Review of an antibody Fv design against a DUF5348 protein

The starting design was an antibody Fv modelled against a DUF5348 domain-containing protein from Paenibacillaceae, with loops from both chains resting on the target. All structures and effects described here are computational: each verdict came from a prediction of the interface, and none from an experiment.

Target sequence: MRKNAFLTYDPSKDQWGVKLRGRWYRMSCGERFGLKIGRTYVGCRLELDTTWYVELPDNTRFILHPRSAYSVSVEA

Starting design: VH: EVKLVESGGGLVKPGGSLKLSCAASGFTVNDYLMSWIRQTPEKRLEWVATISGVKSYTYYPDSVKGRFTISKDNARNTLYLQMSSLRSGDTALYYCTRTDVDILAMDVWGQGTTVTVSS VL: DVLMTQTPLSLPVSLGDQASISCRSSQSLDNGITAILLEWYLQKPGQSPKLLIYKVSDRFSGVPDRFSGSGSGTDFTLKISRVEAEDLGVYYCFQATGEPETFGSGTKLEIK

Modelled complex:
Amino acid sequence: MRKNAFLTYDPSKDQWGVKLRGRWYRMSCGERFGLKIGRTYVGCRLELDTTWYVELPDNTRFILHPRSAYSVSVEA
Amino acid sequence: EVKLVESGGGLVKPGGSLKLSCAASGFTVNDYLMSWIRQTPEKRLEWVATISGVKSYTYYPDSVKGRFTISKDNARNTLYLQMSSLRSGDTALYYCTRTDVDILAMDVWGQGTTVTVSS
Amino acid sequence: DVLMTQTPLSLPVSLGDQASISCRSSQSLDNGITAILLEWYLQKPGQSPKLLIYKVSDRFSGVPDRFSGSGSGTDFTLKISRVEAEDLGVYYCFQATGEPETFGSGTKLEIK
């Protein structure tokens, strides 16, 4: 589990990914990771409908904004 | 040489319409987040619209939502702002900007084009 | 909306002085979810704004190291360690952490 990674948007490919050790890795639809909310990481799943969002455990859709960088934890 | 050049500004009566253009050179518009920012006569800067890269997601503040439409023409490498139902409060110098994904900030600005809404 | 309040509105200096410009947000820009997107722009007379600082403290390419940004929460500061003539103009802070993105009202750096 790697914490304090940032999930960022690539507008040239319509993809989200994380930068690990200077290299950007694409995150696929359906892939699970931790989204930092406050001091804790909440398990979520990346999805695409009309726009990109993550599905939280309570089935809430958290819409991702392409200008934002989200704090995440990912499997190493 | 990365450059943005705005055009299409002018004098318009309230309730009128105007379409602004922003020609890009030195990079491909479709690869970046592109925005319109305006500067009022009081020198306040305001965000007006953003369009994303290849999927063309669009974003607007409430003050212009429903009246302004950001778009682009990839073949011409050009960004547009279609403005309608113009009000005196829309009088401003309109800039287009590019946001670099690596820094998440507006690293390229044009020189602006002036829109004046007056009776 | 996140209101960005800059102080002072006007900052008269002599060349070589240190300058400090404050930007205060109406809500914390540390939302516990995203990176803090707080930026500083300089607009010289007759020019478009130019990026100086992004992500609170990172200098954009070509920006001299006499410029430094700092802050967290609601309070952010731009410092210029030794003001030069090319530094004169209006400084704007900008936040993109909260929707809608918003600019500060501006601080004019000018000669005494």

Residues are numbered sequentially along each chain, not by an antibody scheme. The heavy chain covered the target stretch from Pro11 to Asp14. Heavy-chain Val54 made a backbone hydrogen bond with target Pro11, while heavy-chain Val101, Asp31 and Lys55 lay against target Pro11, Ser12 and Asp14, respectively. Heavy-chain Tyr57 hydrogen bonded to that aspartate. Heavy-chain Leu33, Tyr59 and Leu104 and light-chain Glu99 met the target segment from His65 to Ala69. In CDR-L1, light-chain residues 32 to 35 formed backbone hydrogen bonds with target Gly38, Ala69 and Ser71, and set their side chains against target Phe6, Phe62 and Tyr70.

The first mutant, light-chain L37Q in CDR-L1, outperformed the starting design in silico. Leucine had only grazed target Arg67 and Ser68, whereas glutamine hydrogen bonded to the backbone of Arg67. An amide probably suited this spot because it offered the target main chain a polar partner, which leucine could not. This mutant became the parent sequence.

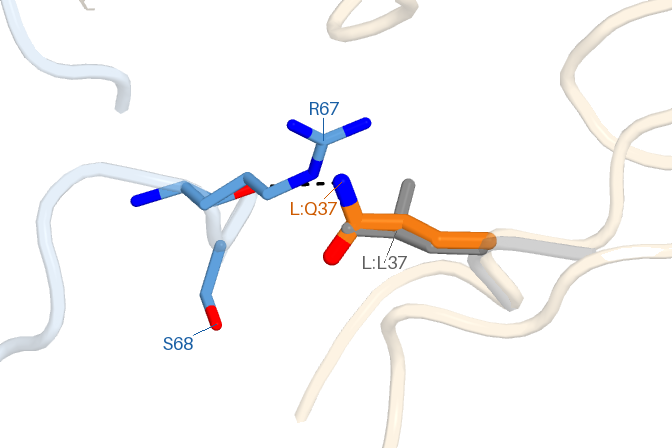
Light-chain L37Q beside target Arg67 and Ser68, with the old side chain in gray, the new one in orange and target residues in blue. The close-ups each come from a single predicted structure, whose polar contacts are dashed; a bond that most other predictions lack is treated as absent in the text.

With heavy-chain G53S/Y57F and light-chain E39N, predicted affinity fell sharply. In the parent sequence, heavy-chain Gly53 skirted target Pro11, heavy-chain Tyr57 hydrogen bonded to target Asp14, and light-chain Glu39 formed a salt bridge with target Arg67. The mutant could not be placed reliably on the target, so its contacts are unknown. Lost polar interactions or crowding at the former glycine could have been responsible, and the set was dropped.

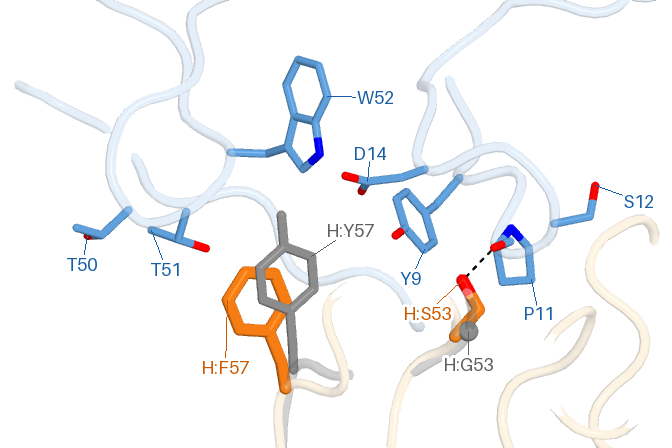
Heavy-chain G53S/Y57F with target Tyr9, Pro11, Asp14, Trp52 and their neighbours.

Heavy-chain Y32F/S52I with light-chain A35L improved the modelled interface. Heavy-chain Ile52 rested on target Tyr9 and Pro66, where serine had hardly reached Tyr9. Light-chain Leu35 kept the backbone bond to target Ala69 and the contact with Phe6, and now also packed against Ala69. Heavy-chain residue 32 remained at the fringe of target Pro11. Larger nonpolar side chains at the other two sites plausibly filled spare room, outweighing some lost packing nearby, although no substitution was isolated here. All three were carried forward.

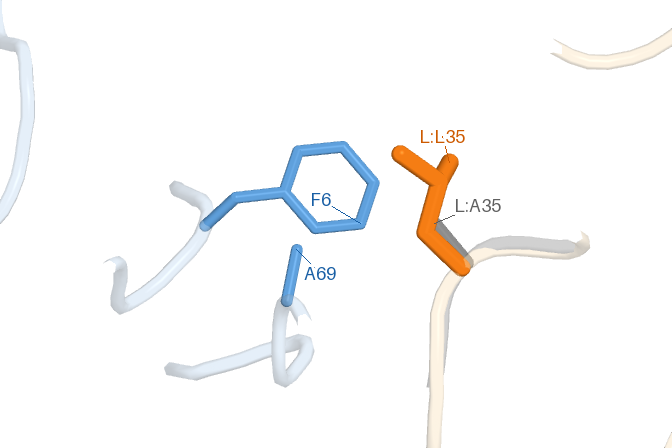
Light-chain A35L next to target Phe6 and Ala69.

Heavy-chain K55Y, in CDR-H2, was predicted to be deleterious and was not kept. Tyrosine lay against target Asp14 as lysine had, but it removed a positive charge from beside that carboxylate, which may have been the cost. Elsewhere, a salt bridge appeared between heavy-chain Asp102 and target Lys19, and the backbone bond between light-chain Ile33 and target Ser71 disappeared.

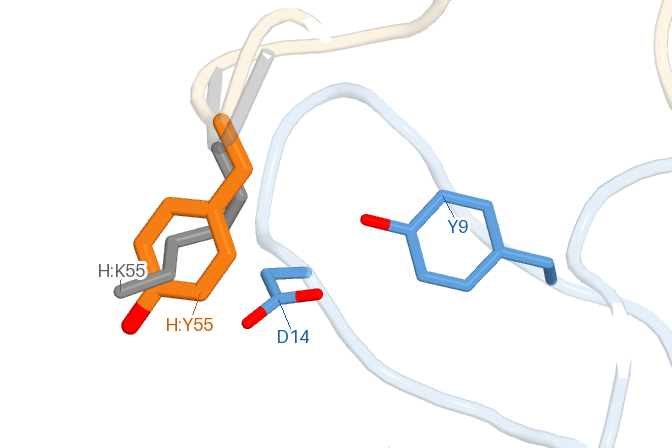
Heavy-chain K55Y with target Tyr9 and Asp14.

Heavy-chain F32V, in CDR-H1, left predicted affinity about the same. Both side chains made only glancing contact with target Pro11, suggesting that the ring contributed little to the interface. The parent sequence retained phenylalanine.

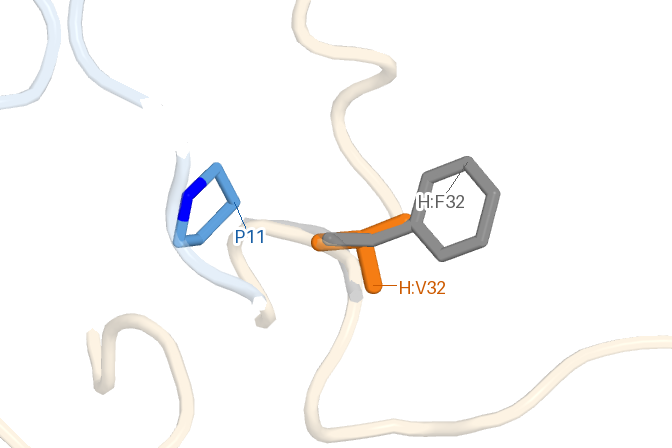
Heavy-chain F32V near target Pro11.

The mutant combining heavy-chain Y59H and light-chain T34S underperformed in silico. Tyrosine had brushed target His65, Pro66 and Arg67, while histidine held no consistent contact. Serine stayed on target Tyr70 but lost the contact that threonine had made with Ser68. The salt bridge from light-chain Glu101 to target Arg67 also went, although that arginine gained hydrogen bonds from the heavy chain. The smaller side chains may have loosened the fit, and neither was adopted.

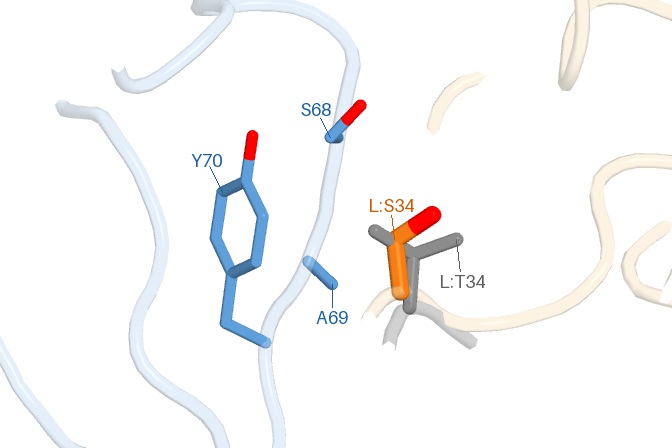
Light-chain T34S alongside target Ser68, Ala69 and Tyr70.

Light-chain L35I was predicted to be neutral, so leucine stayed. Isoleucine reproduced the packing on target Phe6 and Ala69 and the backbone bond to Ala69, implying that either branching pattern fitted. The backbone bond from light-chain Ile33 to target Ser71 vanished here too, which makes its loss a weak explanation for the earlier declines.

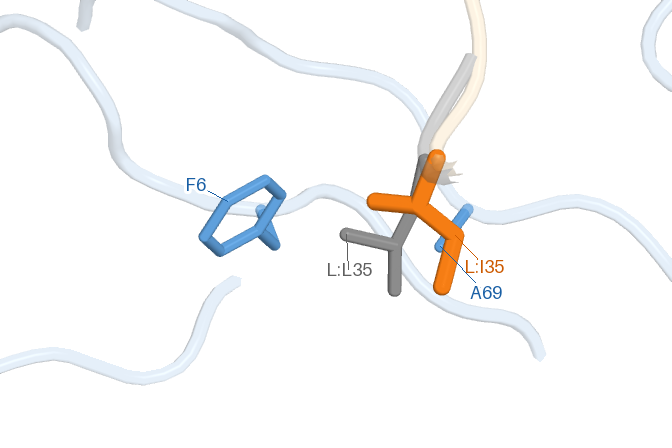
Light-chain L35I with target Phe6 and Ala69.

Heavy-chain G53F together with light-chain E101D was predicted to destabilize the complex severely, and the pair was discarded. Glycine had sat at the edge of target Pro11, and the CDR-L3 glutamate had formed a salt bridge with target Arg67. No dependable binding arrangement emerged for the mutant. A phenyl ring may not have fitted the CDR-H2 loop, or the shorter aspartate may have failed to reach the arginine. Both mutants so far that replaced heavy-chain Gly53 had also altered an acidic partner of target Arg67, so the causes could not be separated.

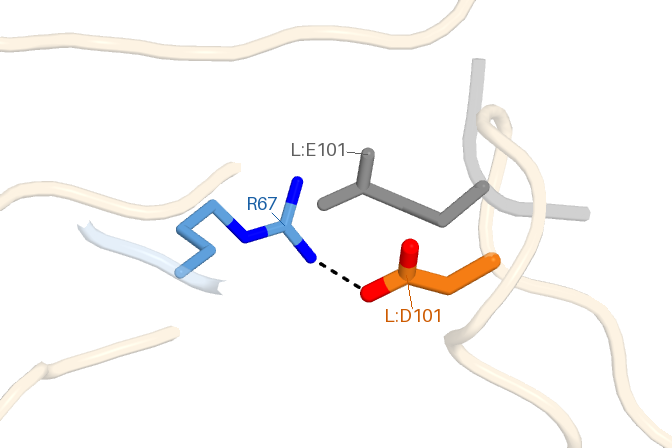
Light-chain E101D and target Arg67.

On making light-chain G32T, the modelled interface deteriorated. Glycine had bonded to target Gly38 backbone to backbone, whereas threonine leaned on Gly38 and bonded to it through the side chain. Light-chain Thr34 lost contact with target Ser68, though target Arg67 picked up new partners. A beta-branched residue may have restricted a CDR-L1 conformation that glycine adopted easily. Glycine was retained.

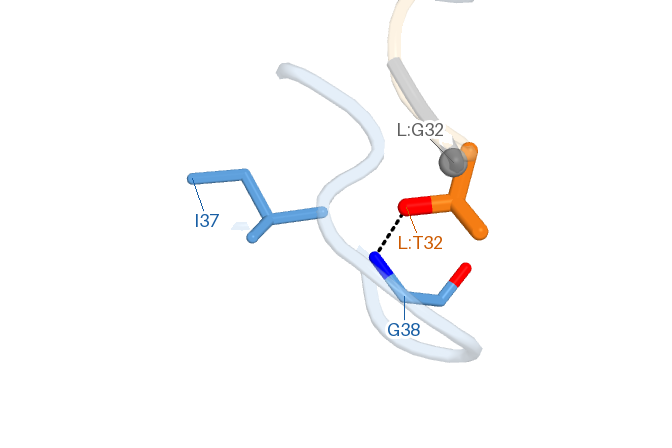
Light-chain G32T beside target Ile37 and Gly38.

Heavy-chain N30W/L33Y/K55R lowered predicted affinity and was set aside. Tryptophan, like asparagine before it, only skimmed target Pro11 and Ser12. Where leucine had packed against target Arg67, tyrosine also covered Pro11 and Pro66 and hydrogen bonded to the Pro66 backbone. Arginine added a salt bridge to the existing contact with target Asp14. These apparent gains do not explain the result.

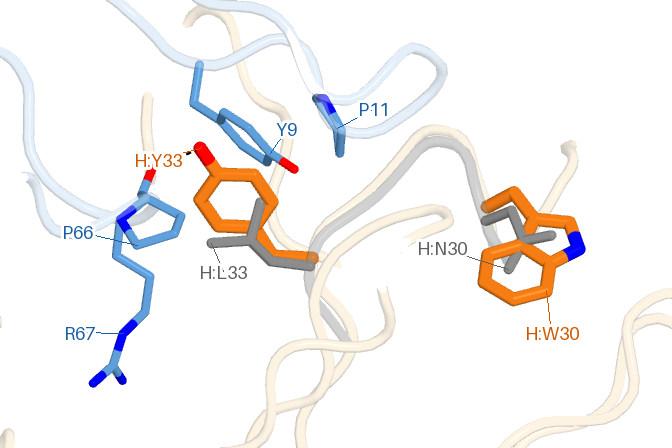
Heavy-chain N30W/L33Y with target Tyr9, Pro11, Pro66 and Arg67.

Heavy-chain I52S/K55R underperformed the parent sequence in silico and was not taken up. Returning to serine gave up the isoleucine's packing on target Tyr9 and Pro66, and heavy-chain Tyr57 also came away from Tyr9. Arginine again formed a salt bridge with target Asp14, and other heavy-chain residues closed in on target Pro66. The result was consistent with a useful role for the isoleucine, but the arginine could have shared the blame.

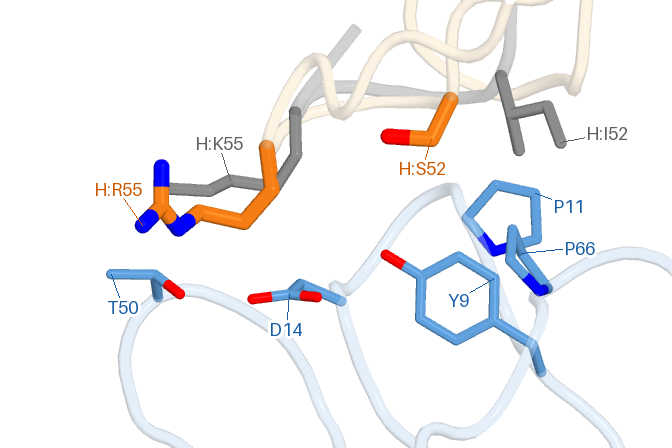
Heavy-chain I52S/K55R among target Tyr9, Pro11, Asp14 and Pro66.

Heavy-chain F32N/Y57F with light-chain T34A was predicted to be deleterious. Heavy-chain residue 32 remained marginal to target Pro11. Lacking the hydroxyl, heavy-chain Phe57 lost the hydrogen bond to target Asp14, but kept target Tyr9 and gained Pro66. Light-chain Ala34 touched target Tyr70 but no longer Ser68, just as serine had. That repetition suggested a cost to trimming the threonine, without excluding the other substitutions. The parent sequence was unchanged.

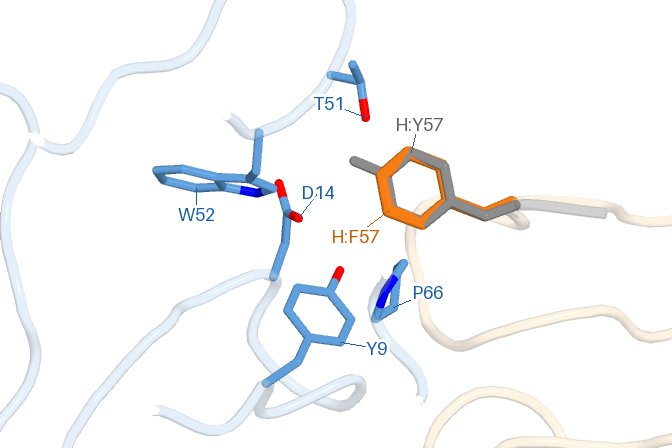
Heavy-chain Y57F with target Tyr9, Asp14, Thr51, Trp52 and Pro66.

For heavy-chain L33F/Y57F, predicted affinity rose. Heavy-chain Phe33 spanned target Pro11, Pro66 and Arg67, where leucine had rested on Arg67 alone. Heavy-chain Phe57 again traded the bond to target Asp14 for contact with Pro66. In addition, heavy-chain Asn30 gained a backbone bond with target Ser12, heavy-chain Ile52 reached target Arg67, and heavy-chain Asp102 paired with target Lys19. Aromatic faces stack well on proline rings, which may account for the gain, though tyrosine at heavy-chain position 33 had made similar contacts in a mutant that fared worse. Its hydroxyl or its accompanying substitutions may have made the difference. Both phenylalanines entered the parent sequence.

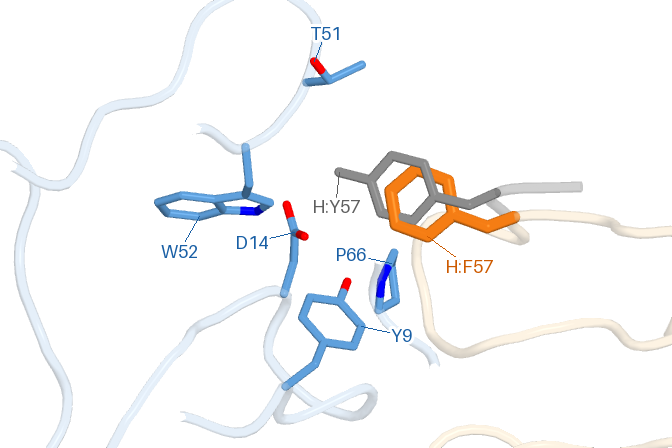
Heavy-chain Y57F shown against target Tyr9, Asp14, Thr51, Trp52 and Pro66.

Light-chain I33L performed on a par with the parent sequence in silico. Leucine kept target Phe62 and Tyr70, exchanged target Ile37 for target Leu35, and made the backbone bond with target Ser71. The salt bridge from heavy-chain Asp102 to target Lys19 was lost. This hydrophobic patch seemed to accept either isomer, and isoleucine remained.

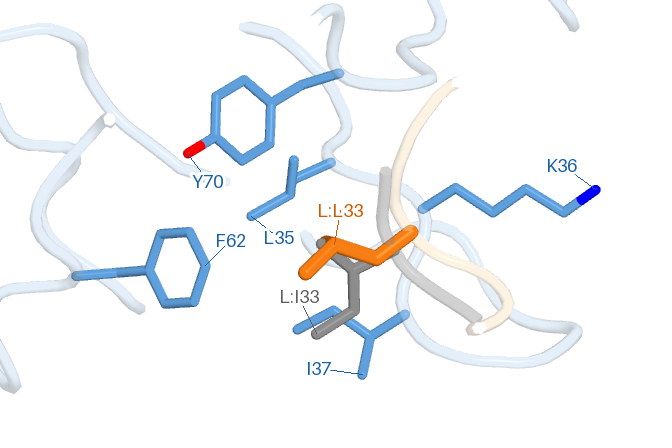
Light-chain I33L with target Leu35, Ile37, Phe62 and Tyr70.

Heavy-chain F57Y/L104Y with light-chain L35A was predicted to destabilize the complex and was not carried forward. Heavy-chain Tyr57 recovered its bond to target Asp14 but left Tyr9. In CDR-H3, leucine had been loosely adjacent to target Arg67 through Ala69, while tyrosine lay on target Thr8 and bonded to the Tyr9 backbone. Light-chain Ala35 kept its backbone bond to target Ala69 but lost the packing there. Heavy-chain contacts with target Ser12 and Arg67 also thinned. Reduced nonpolar packing may have outweighed the new hydrogen bonds.

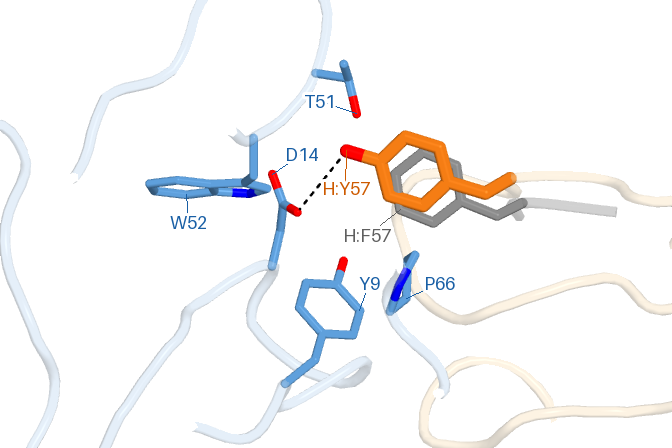
Heavy-chain F57Y near target Tyr9, Asp14, Trp52 and Pro66.

With heavy-chain T50N and light-chain E99D, the modelled interface deteriorated, and both were left out. Heavy-chain residue 50 scarcely met target Arg67 in either form. Light-chain Glu99 had formed a salt bridge with that arginine, but aspartate, one methylene shorter, made no lasting target contact. Heavy-chain Ile52 and Tyr59 also withdrew from the arginine, and heavy-chain Asn30 lost its bond to target Ser12. A broader disturbance around target Arg67 was a plausible cause.

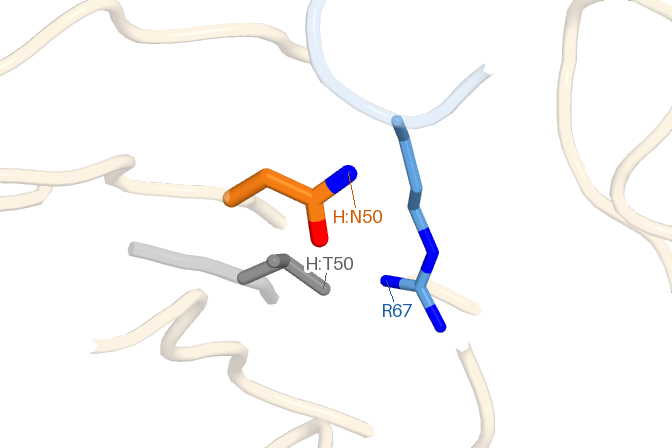
Heavy-chain T50N beside target Arg67.

Heavy-chain F33N/V101T brought a fall in predicted affinity and was rejected. Asparagine retained only faint contact with target Pro11 and Arg67, where phenylalanine had covered both along with Pro66. Threonine still sat on target Pro11, as valine had, but the backbone bond from heavy-chain Asn30 to target Ser12 was lost. Removal of the ring seemed the likelier cause, although both substitutions put polar groups beside a nonpolar proline.

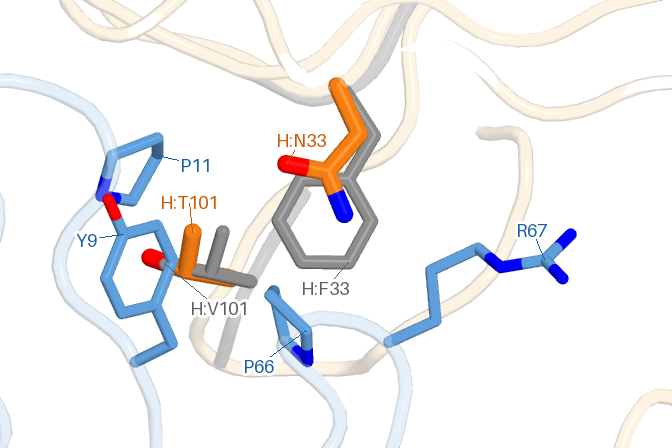
Heavy-chain F33N/V101T with target Tyr9, Pro11, Pro66 and Arg67.

Light-chain E99N was predicted to be neutral, and glutamate was kept. Asparagine gave up the salt bridge and only grazed target Arg67. That bridge therefore appeared dispensable, perhaps because light-chain Glu101 also paired with the arginine. By inference, the decline with heavy-chain T50N and light-chain E99D involved more than losing it.

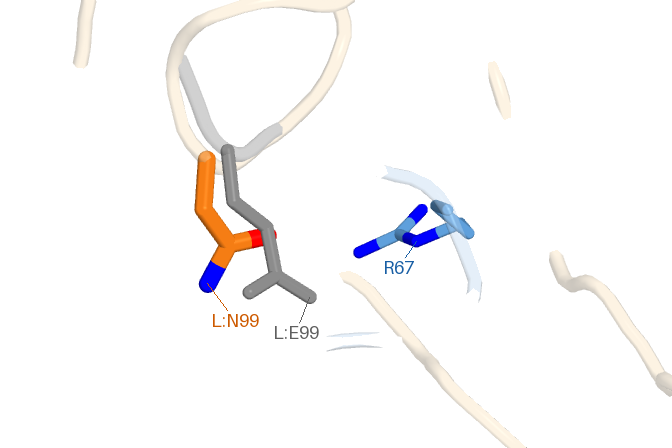
Light-chain E99N next to target Arg67.

The best design overall was the mutant that introduced heavy-chain L33F/Y57F. In full, it carried heavy-chain Y32F/L33F/S52I/Y57F and light-chain A35L/L37Q. It far outperformed the starting design in silico, and its interface was predicted with confidence.

Final design: VH: EVKLVESGGGLVKPGGSLKLSCAASGFTVNDFFMSWIRQTPEKRLEWVATIIGVKSFTYYPDSVKGRFTISKDNARNTLYLQMSSLRSGDTALYYCTRTDVDILAMDVWGQGTTVTVSS VL: DVLMTQTPLSLPVSLGDQASISCRSSQSLDNGITLIQLEWYLQKPGQSPKLLIYKVSDRFSGVPDRFSGSGSGTDFTLKISRVEAEDLGVYYCFQATGEPETFGSGTKLEIK

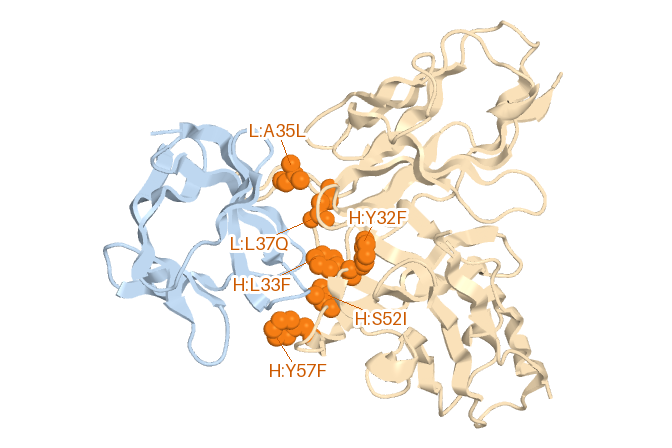
The whole final complex, with the target in pale blue, the binder in pale orange and side chains that differ from the start as orange spheres.

The predictions favored a binder that covered target Tyr9, Pro11 and Pro66 with nonpolar side chains: phenylalanine at heavy-chain 33 and 57, isoleucine at 52 and valine at 101. These preferences came from combined substitutions, so their individual shares remain uncertain. Around target Arg67, the favored arrangement had glutamine at light-chain 37 bonding to the backbone, the only gain isolated by a single substitution, and glutamate at light-chain 101 meeting the charge. In light-chain CDR-L1, the models favored glycine at 32, threonine at 34, and leucine or isoleucine at 33 and 35 against target Phe62, Tyr70 and Phe6. Heavy-chain 32 tolerated valine, and light-chain 99 tolerated asparagine.

The predictions argued against threonine at light-chain 32 and against tyrosine in place of heavy-chain Lys55 beside target Asp14. With less certainty, they disfavored shrinking light-chain Thr34 or putting small polar residues at heavy-chain 33 and 52. The largest predicted losses came when heavy-chain Gly53 was replaced along with light-chain Glu39 or Glu101, so those residues are safest left alone. Extra hydrogen bonds and salt bridges often appeared in mutants whose predicted affinity fell, and were not by themselves a reason to keep a substitution.